Student: The site on this bacterial DUF2185 domain-containing protein mixes exposed carboxylates with a hydrophobic patch. How does a nanobody satisfy both?

Target: MEENKLIPFTDAPDTAVITCCHVTDDGAPVLYVSHDEDDGMWQFLCGGEHSEDEARIVSLRYIYELDHSVGLLKDMPCGSYAERESPAEEWIVNG

Starting nanobody: DVQLQASGGGSVQAGGSLRLSCVASQNLSKLLYLGWYRQVPGSQRERVALIAYDDTLLAGSVEGRFTISRDNAKNSIYLQMNNLKPEDSAVYYCRAQNRRYYWGQGTQVTVSS

Predicted structure:
């Protein structure tokens, strides 16, 4: 068995997910996570307001490697989202 | 709220082409990403294509055959579908997302052998 870069999510590490340029380019922490209804898309966002030109598509592995704390949400069901005020705060899951 | 209006469906022979359009009620620049989804009766809705800024994502079953694009001046996204196959027959929906998602009405695509 080949050793993969394992992540705690059941989704494959190369699964495409949505993020924003604030997370990828500016070092902003992930403060909002959704697991979308219907198609299971994950979003990992800085928590601010966004315009279209700030959206990015990356791998789930890429986000997890940037911020391991998102792994605490691995079991969050489709249709739920989670927010926190800062990386030092616990995730608050709503669904 | 965002309202979406999809159009361009129809019947076509296998190997043919169709272009779907989706017009949004708000400037596309206020939406995080947009996409096309499809559904056959008795199945879950399947993501076909997404566009997020200059990045696009296509389902493997349509890669090389479908292209998603946007025209912000017309508040529209498009799905160009080439080399259509009978398994592409479905109701196609557009969806817009900015933390929450909004669906358009479906448009039927039927591909005959």
């Amino acid at each position: 068995m080949e050793e993969n870069k394992l992540i705690p999510f059941t989704d494959a590490p190369d699964t495409a997910v949505i993020t924003c340029c604030h997370v990828t380019d500016d070092g902003a922490p992930v403060l909002y996570v959704s697991h979308d209804e219907d198609d299971g898309m994950w979003q990992f966002l800085c928590g601010g307001e966004h315009s279209e030109d700030e959206a990015r598509i990356v791998s789930l592995r890429y986000i997890y490697e940037l911020d391991h704390s998102v792994g605490l949400l691995k079991d969050m069901p489709c249709g739920s989202y989670a927010e926190r005020e800062s990386p030092a705060e616990e995730w608050i899951v709503n669904g | 709220d965002v309202q979406l209006q999809a159009s361009g469906g129809g019947s076509v022979q296998a190997g043919g082409s169709l272009r779907l359009s989706c017009v949004a009620s708000q400037n596309l620049s206020k939406l995080l990403y947009l996409g096309w989804y499809r559904q056959v009766p008795g199945s879950q809705r399947e993501r076909v294509a997404l566009i997020a800024y200059d990045d696009t994502l296509l389902a493997g079953s349509v890669e090389g055959r479908f292209t998603i694009s946007r025209d912000n001046a017309k508040n529209s996204i498009y799905l160009q579908m080439n080399n259509l196959k009978p398994e592409d027959s479905a109701v196609y929906y557009c969806r817009a997302q900015n933390r929450r998602y909004y669906w358009g009405q479906g448009t039927q695509v039927t591909v005959s052998s």

Tutor: Carboxylates generally need hydrogen bonds or positive charges, while nonpolar surfaces need a close fit. All structures and binding outcomes here are computed, not measured. Numbering is sequential, not an antibody scheme, and mutations are always the binder's.

Student: In CDR2, D55 touches target I57 and hydrogen-bonds to its backbone; in CDR3, Q97 hydrogen-bonds to target D36. How would D55T+Q97N change the interaction?

Tutor: It is predicted to strengthen it, and becomes the baseline. T55 keeps only the packing, N97 bonds to target Q43, and binder L57 gains target I57. An uncharged threonine may suit this nonpolar spot, though either mutation could be responsible.

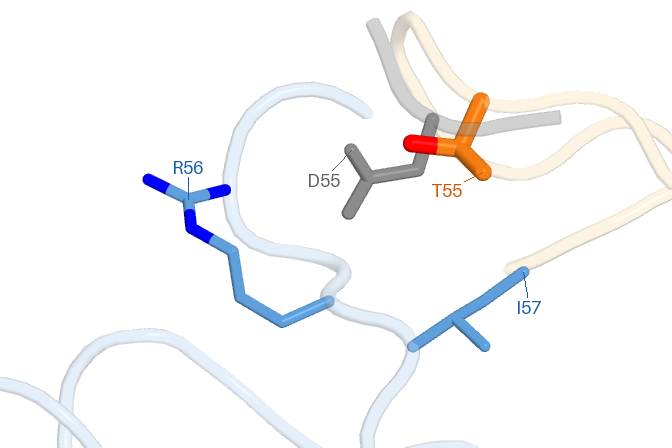
D55T beside target R56 and I57, with the old side chain gray, the new orange and the target blue. Only one of the repeated predictions is pictured each time, with dashes for its possible hydrogen bonds; only those that persist from model to model count as bonds in the text.

Student: In CDR1, S29 makes a backbone hydrogen bond with target E52, which L31 grazes. L57 in CDR2 rests on target I57. What's S29K+L31Y+L57M likely to do?

Tutor: Likely nothing, by prediction, so the baseline stays. The backbone bond survives, and M57 covers target A16 and I57, plausibly a fair nonpolar substitute.

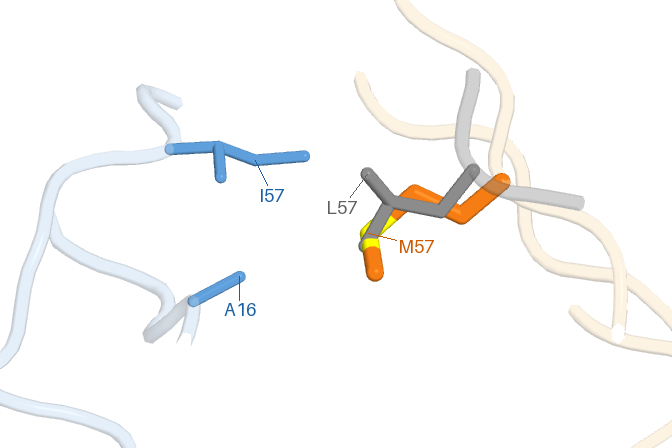
L57M with target A16 and I57.

Student: In CDR2, L50 brushes target M41 and I57, and Y53 lies against target E52, D53 and A55. Y101 in CDR3 hydrogen-bonds to target D36. Which way does binding move with L50Y+Y53K+Y101S?

Tutor: Downward, in the model. Y50 reaches target M41, but S101 loses the bond and K53 sits near target R56, where like charges may repel.

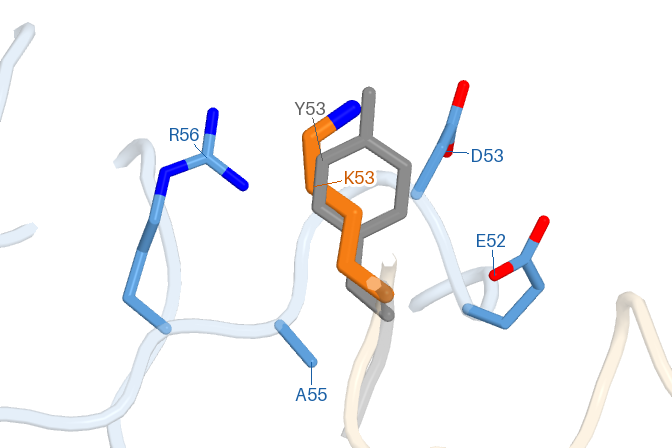
Y53K with target E52, D53, A55 and R56.

Student: Y33 in CDR1 touches target I18 and Q43 and hydrogen-bonds to D36. How would S29T+Y33M change things?

Tutor: It should weaken predicted binding. T29 keeps the backbone bond, but M33 retains only target I18, which binder L32 loses. Looser packing may contribute.

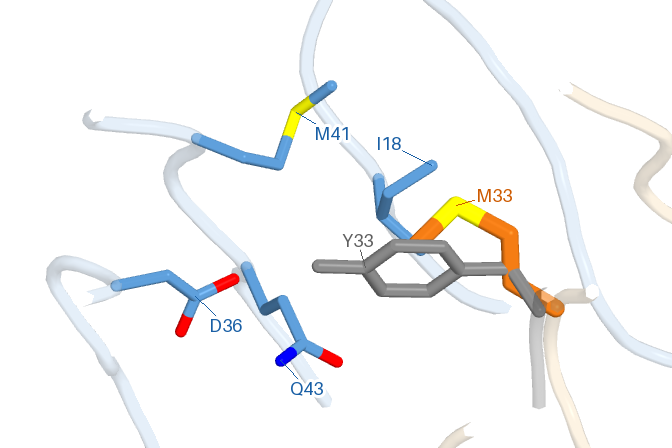
Y33M with target I18, D36, M41 and Q43.

Student: What's L57R+Y101V likely to do, given their contacts with target I57 and D36, respectively?

Tutor: Likely diminish it greatly: the model finds no reliable complex. With no contacts to inspect, I can only suspect the charge beside a nonpolar patch.

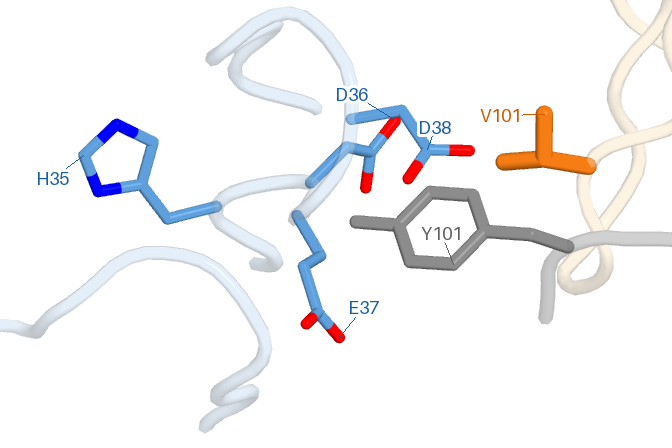
Y101V with target H35, D36, E37 and D38.

Student: R100 in CDR3 has no stable partner, while L57 has target I57. Which direction for L57K+R100D?

Tutor: Sharply downward, as predicted, again without a trustworthy pose. Both candidates put a cation at binder position 57, though aspartate could also be unwelcome near this acidic target.

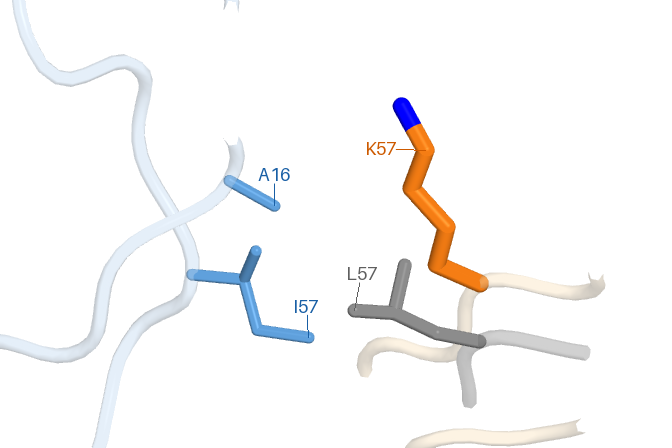
L57K with target A16 and I57.

Student: How would L31I+Y53V change the interaction? L31 skims target E52, and Y53 spans E52, D53 and A55.

Tutor: The prediction is that it weakens it. I31 still skims, V53 holds only target D53, and binder L57 loses target I57. Branched valine may fit poorly.

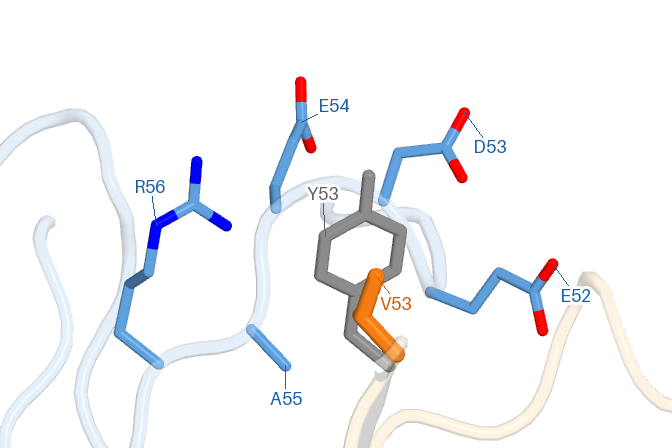
Y53V with target residues E52 through R56.

Student: What's L31F+Y101P likely to do, replacing that light E52 contact and the bond to target D36?

Tutor: Likely enhance it, the model says, making this the baseline. Both new side chains touch only lightly, but binder R95 gains a salt bridge to target D36, and binder N98 bonds to target H50's backbone. The benefit may be indirect.

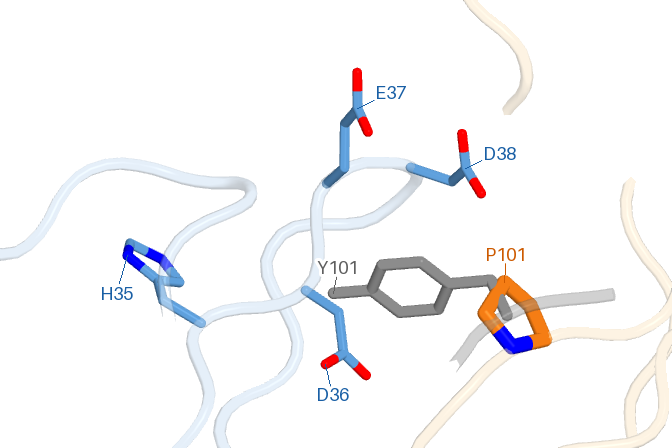
Y101P with target H35, D36, E37 and D38.

Student: L32 in CDR1 nestles among target I18, L45, H50 and A55. R95 in CDR3 salt-bridges target D36 and D39. Which direction for L32I+R95Y?

Tutor: Steeply downward, by prediction. I32 merely grazes that patch and Y95 forms no salt bridge. Shape and charge pairing probably both suffer.

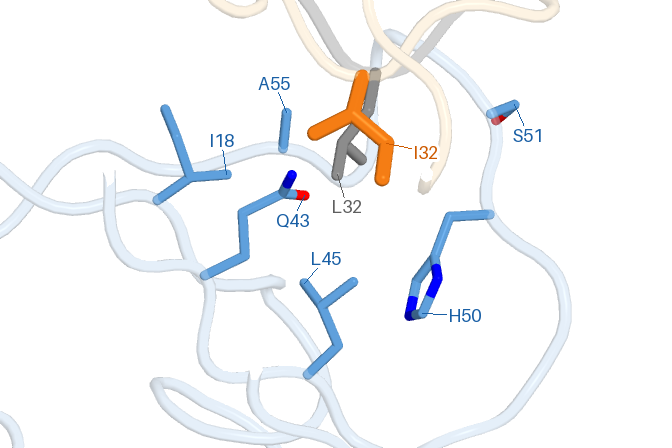
L32I with target I18, Q43, L45, H50, S51 and A55.

Student: Y33 contacts target I18, Q43 and D36; its neighbor L34 has no lasting contact. How would Y33F+L34V change binding?

Tutor: It is expected to strengthen it, and we carry it forward. F33 keeps target I18 and Q43 without the D36 bond, so the hydroxyl seems dispensable. The contacts don't clearly explain the gain.

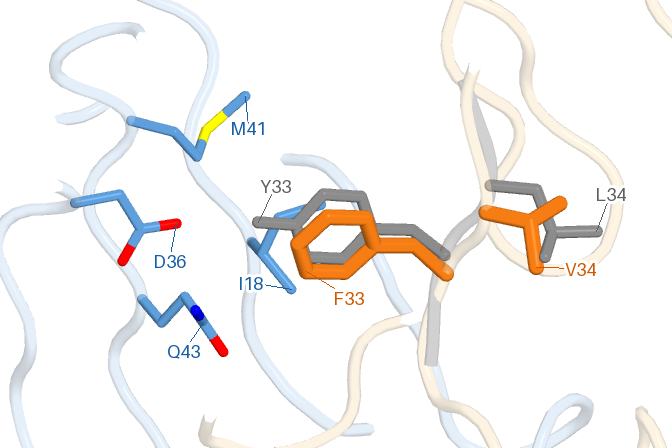
Y33F+L34V with target I18, D36, M41 and Q43.

Student: K30 in CDR1 brushes target H50, F33 leans on I18 and Q43, and N97 now just reaches Q43. What's K30S+F33S+N97Y likely to do?

Tutor: Likely diminish it, in the prediction. Y97 bonds to target S34 and Q43, but S33 hardly reaches I18, and binder R95 trades target D39 for D38. New hydrogen bonds evidently guarantee nothing.

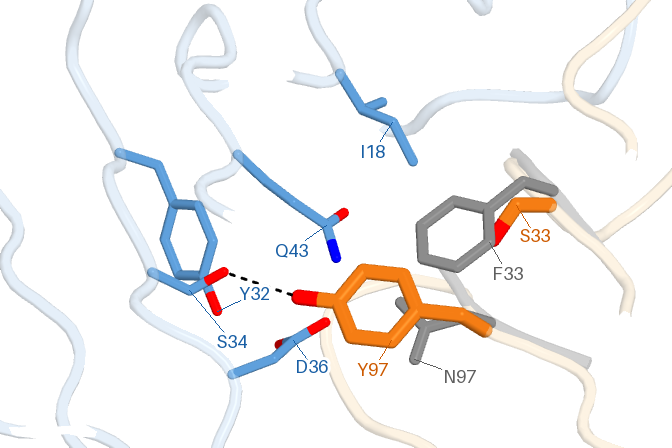
N97Y and F33S with target I18, Y32, S34, D36 and Q43.

Student: L32 occupies its hydrophobic patch, and R100 remains unpartnered. Which direction for L32W+R100L?

Tutor: Far downward, as computed. W32 loses target I18, L100 finds no partner, and binder R99 loses its bond to target G47's backbone. Tryptophan may be too bulky.

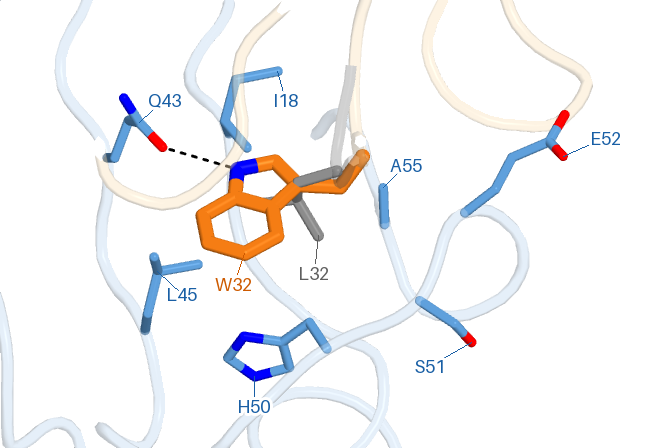
L32W with target I18, Q43, L45, H50, S51, E52 and A55.

Student: Y53 now covers target D53, A55 and R56. R99 in CDR3 engages target Y32 and G47 and salt-bridges E83. How would Y53L+R99H change the interaction?

Tutor: It would weaken it, the model suggests. L53 keeps only target D53, and H99 only a backbone bond with target Y32. Histidine probably lacks the necessary reach and charge.

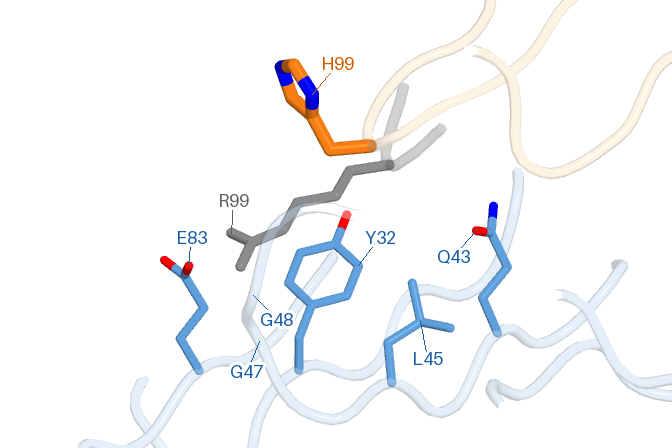
R99H with target Y32, Q43, L45, G47, G48 and E83.

Student: F33 and Y53 have those same contacts, and N98 in CDR3 grazes target Q43. What's F33S+Y53N+N98S likely to do?

Tutor: Likely enhance predicted binding, so it becomes the baseline. S33 gives up most packing, N53 keeps target D53 and A55, and S98 makes a backbone hydrogen bond with target Q43. Binder R95 shifts from target D39 to D38. Smaller residues may let the loops settle closer, but F33S also appears in a weaker candidate, so context seems to matter.

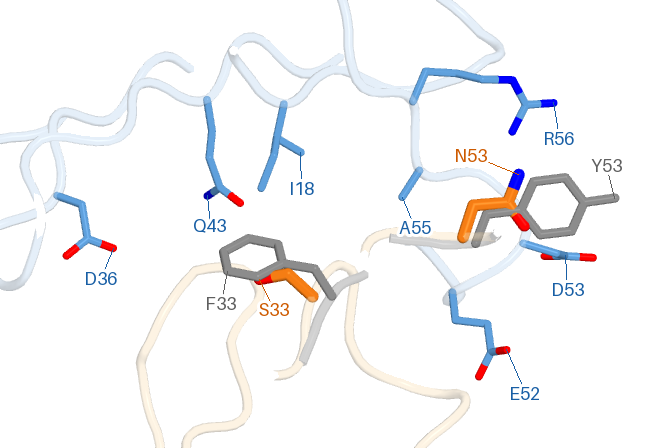
Y53N and F33S with target I18, D36, Q43, E52, D53, A55 and R56.

Student: L28 in CDR1 lightly touches target E52, N97 skims D36 and Q43, and P101 skims D38. Which direction for L28N+N97Q+P101R?

Tutor: Strongly downward, by prediction, although R101 salt-bridges target D36 and D38. N28 loses contact and Q97 changes little. R101 might compete with binder R95, which loses its packing against D38.

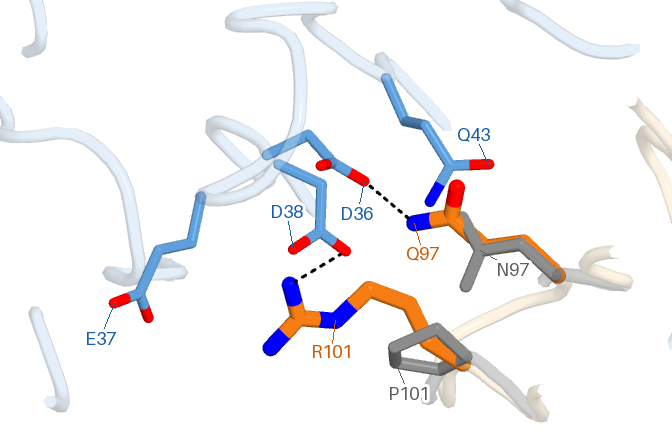
P101R and N97Q with target D36, E37, D38 and Q43.

Student: L57 covers target A16 and I57, and S98 has its bond with Q43. How would L57S+S98N change binding?

Tutor: It is predicted to weaken it greatly, leaving no dependable pose. Earlier baselines accommodate N98, so suspicion falls on losing the nonpolar leucine.

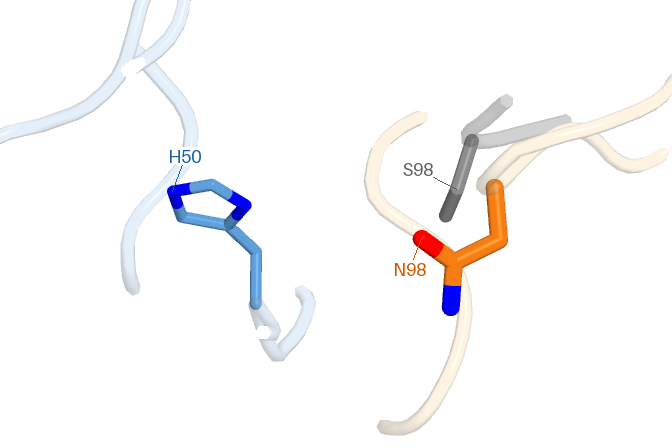
S98N near target H50, with the variant laid onto the earlier design's pose.

Student: What's S98T+P101V likely to do, given that Q43 bond and proline's faint contact with target D38?

Tutor: Likely diminish it severely, in the model. T98 loses the backbone bond, and V101 only brushes target D36. Branched side chains may distort CDR3.

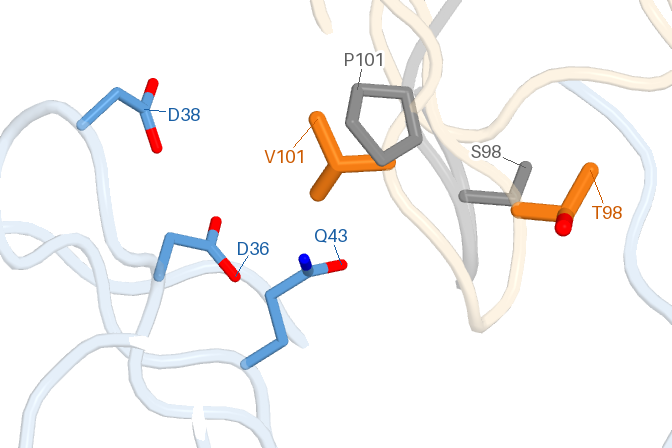
S98T+P101V with target D36, D38 and Q43.

Student: L28 grazes target E52, L32 meets L45, H50 and A55, and R95 bridges D36 and D38. Which direction for L28F+L32Y+R95G?

Tutor: Far downward, with no credible complex predicted. Tyrosine may crowd the patch, while glycine cannot pair with aspartates.

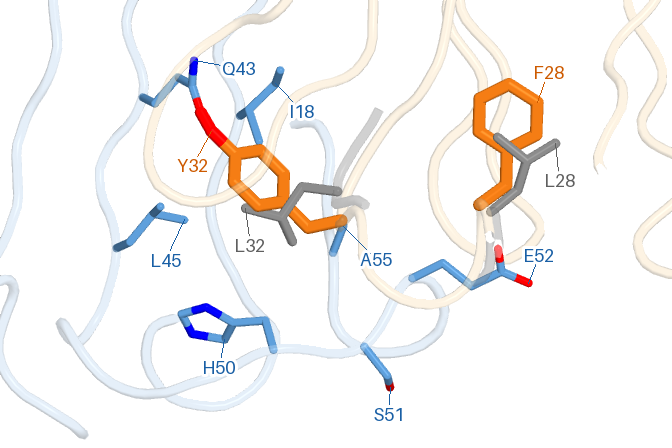
L32Y and L28F with target I18, Q43, L45, H50, S51, E52 and A55.

Student: Which design is best overall?

Tutor: The one carrying L31F+Y33S+L34V+Y53N+D55T+Q97N+N98S+Y101P. Its predicted binding far exceeds the start's, and its modelled interface is confident.

Final nanobody: DVQLQASGGGSVQAGGSLRLSCVASQNLSKFLSVGWYRQVPGSQRERVALIANDTTLLAGSVEGRFTISRDNAKNSIYLQMNNLKPEDSAVYYCRANSRRPYWGQGTQVTVSS

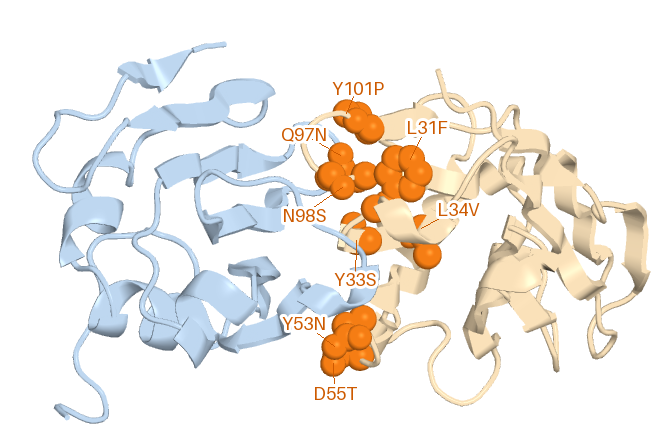
The final complex, with the target pale blue, the binder pale orange and side chains differing from the start as orange spheres.

Student: So what does this target want?

Tutor: The predictions favor well-placed arginines: binder R95 against target D36 and D38, R99 against E83, and framework R47 and R70, never varied, against D39 and E52. They favor leucine at binder 32 for target L45, H50 and A55, and leucine or perhaps methionine at binder 57 for target A16 and I57. Backbone hydrogen bonds link binder S29 to target E52 and binder S98 to target Q43, supported by compact N53, T55 and P101.

Since mutations always come in groups, individual blame is inferred. Still, the predictions argue against charged or small polar residues at binder 57, bulkier or beta-branched ones at 32, replacing R95 or R99, and adding positive charge simply because the target is acidic.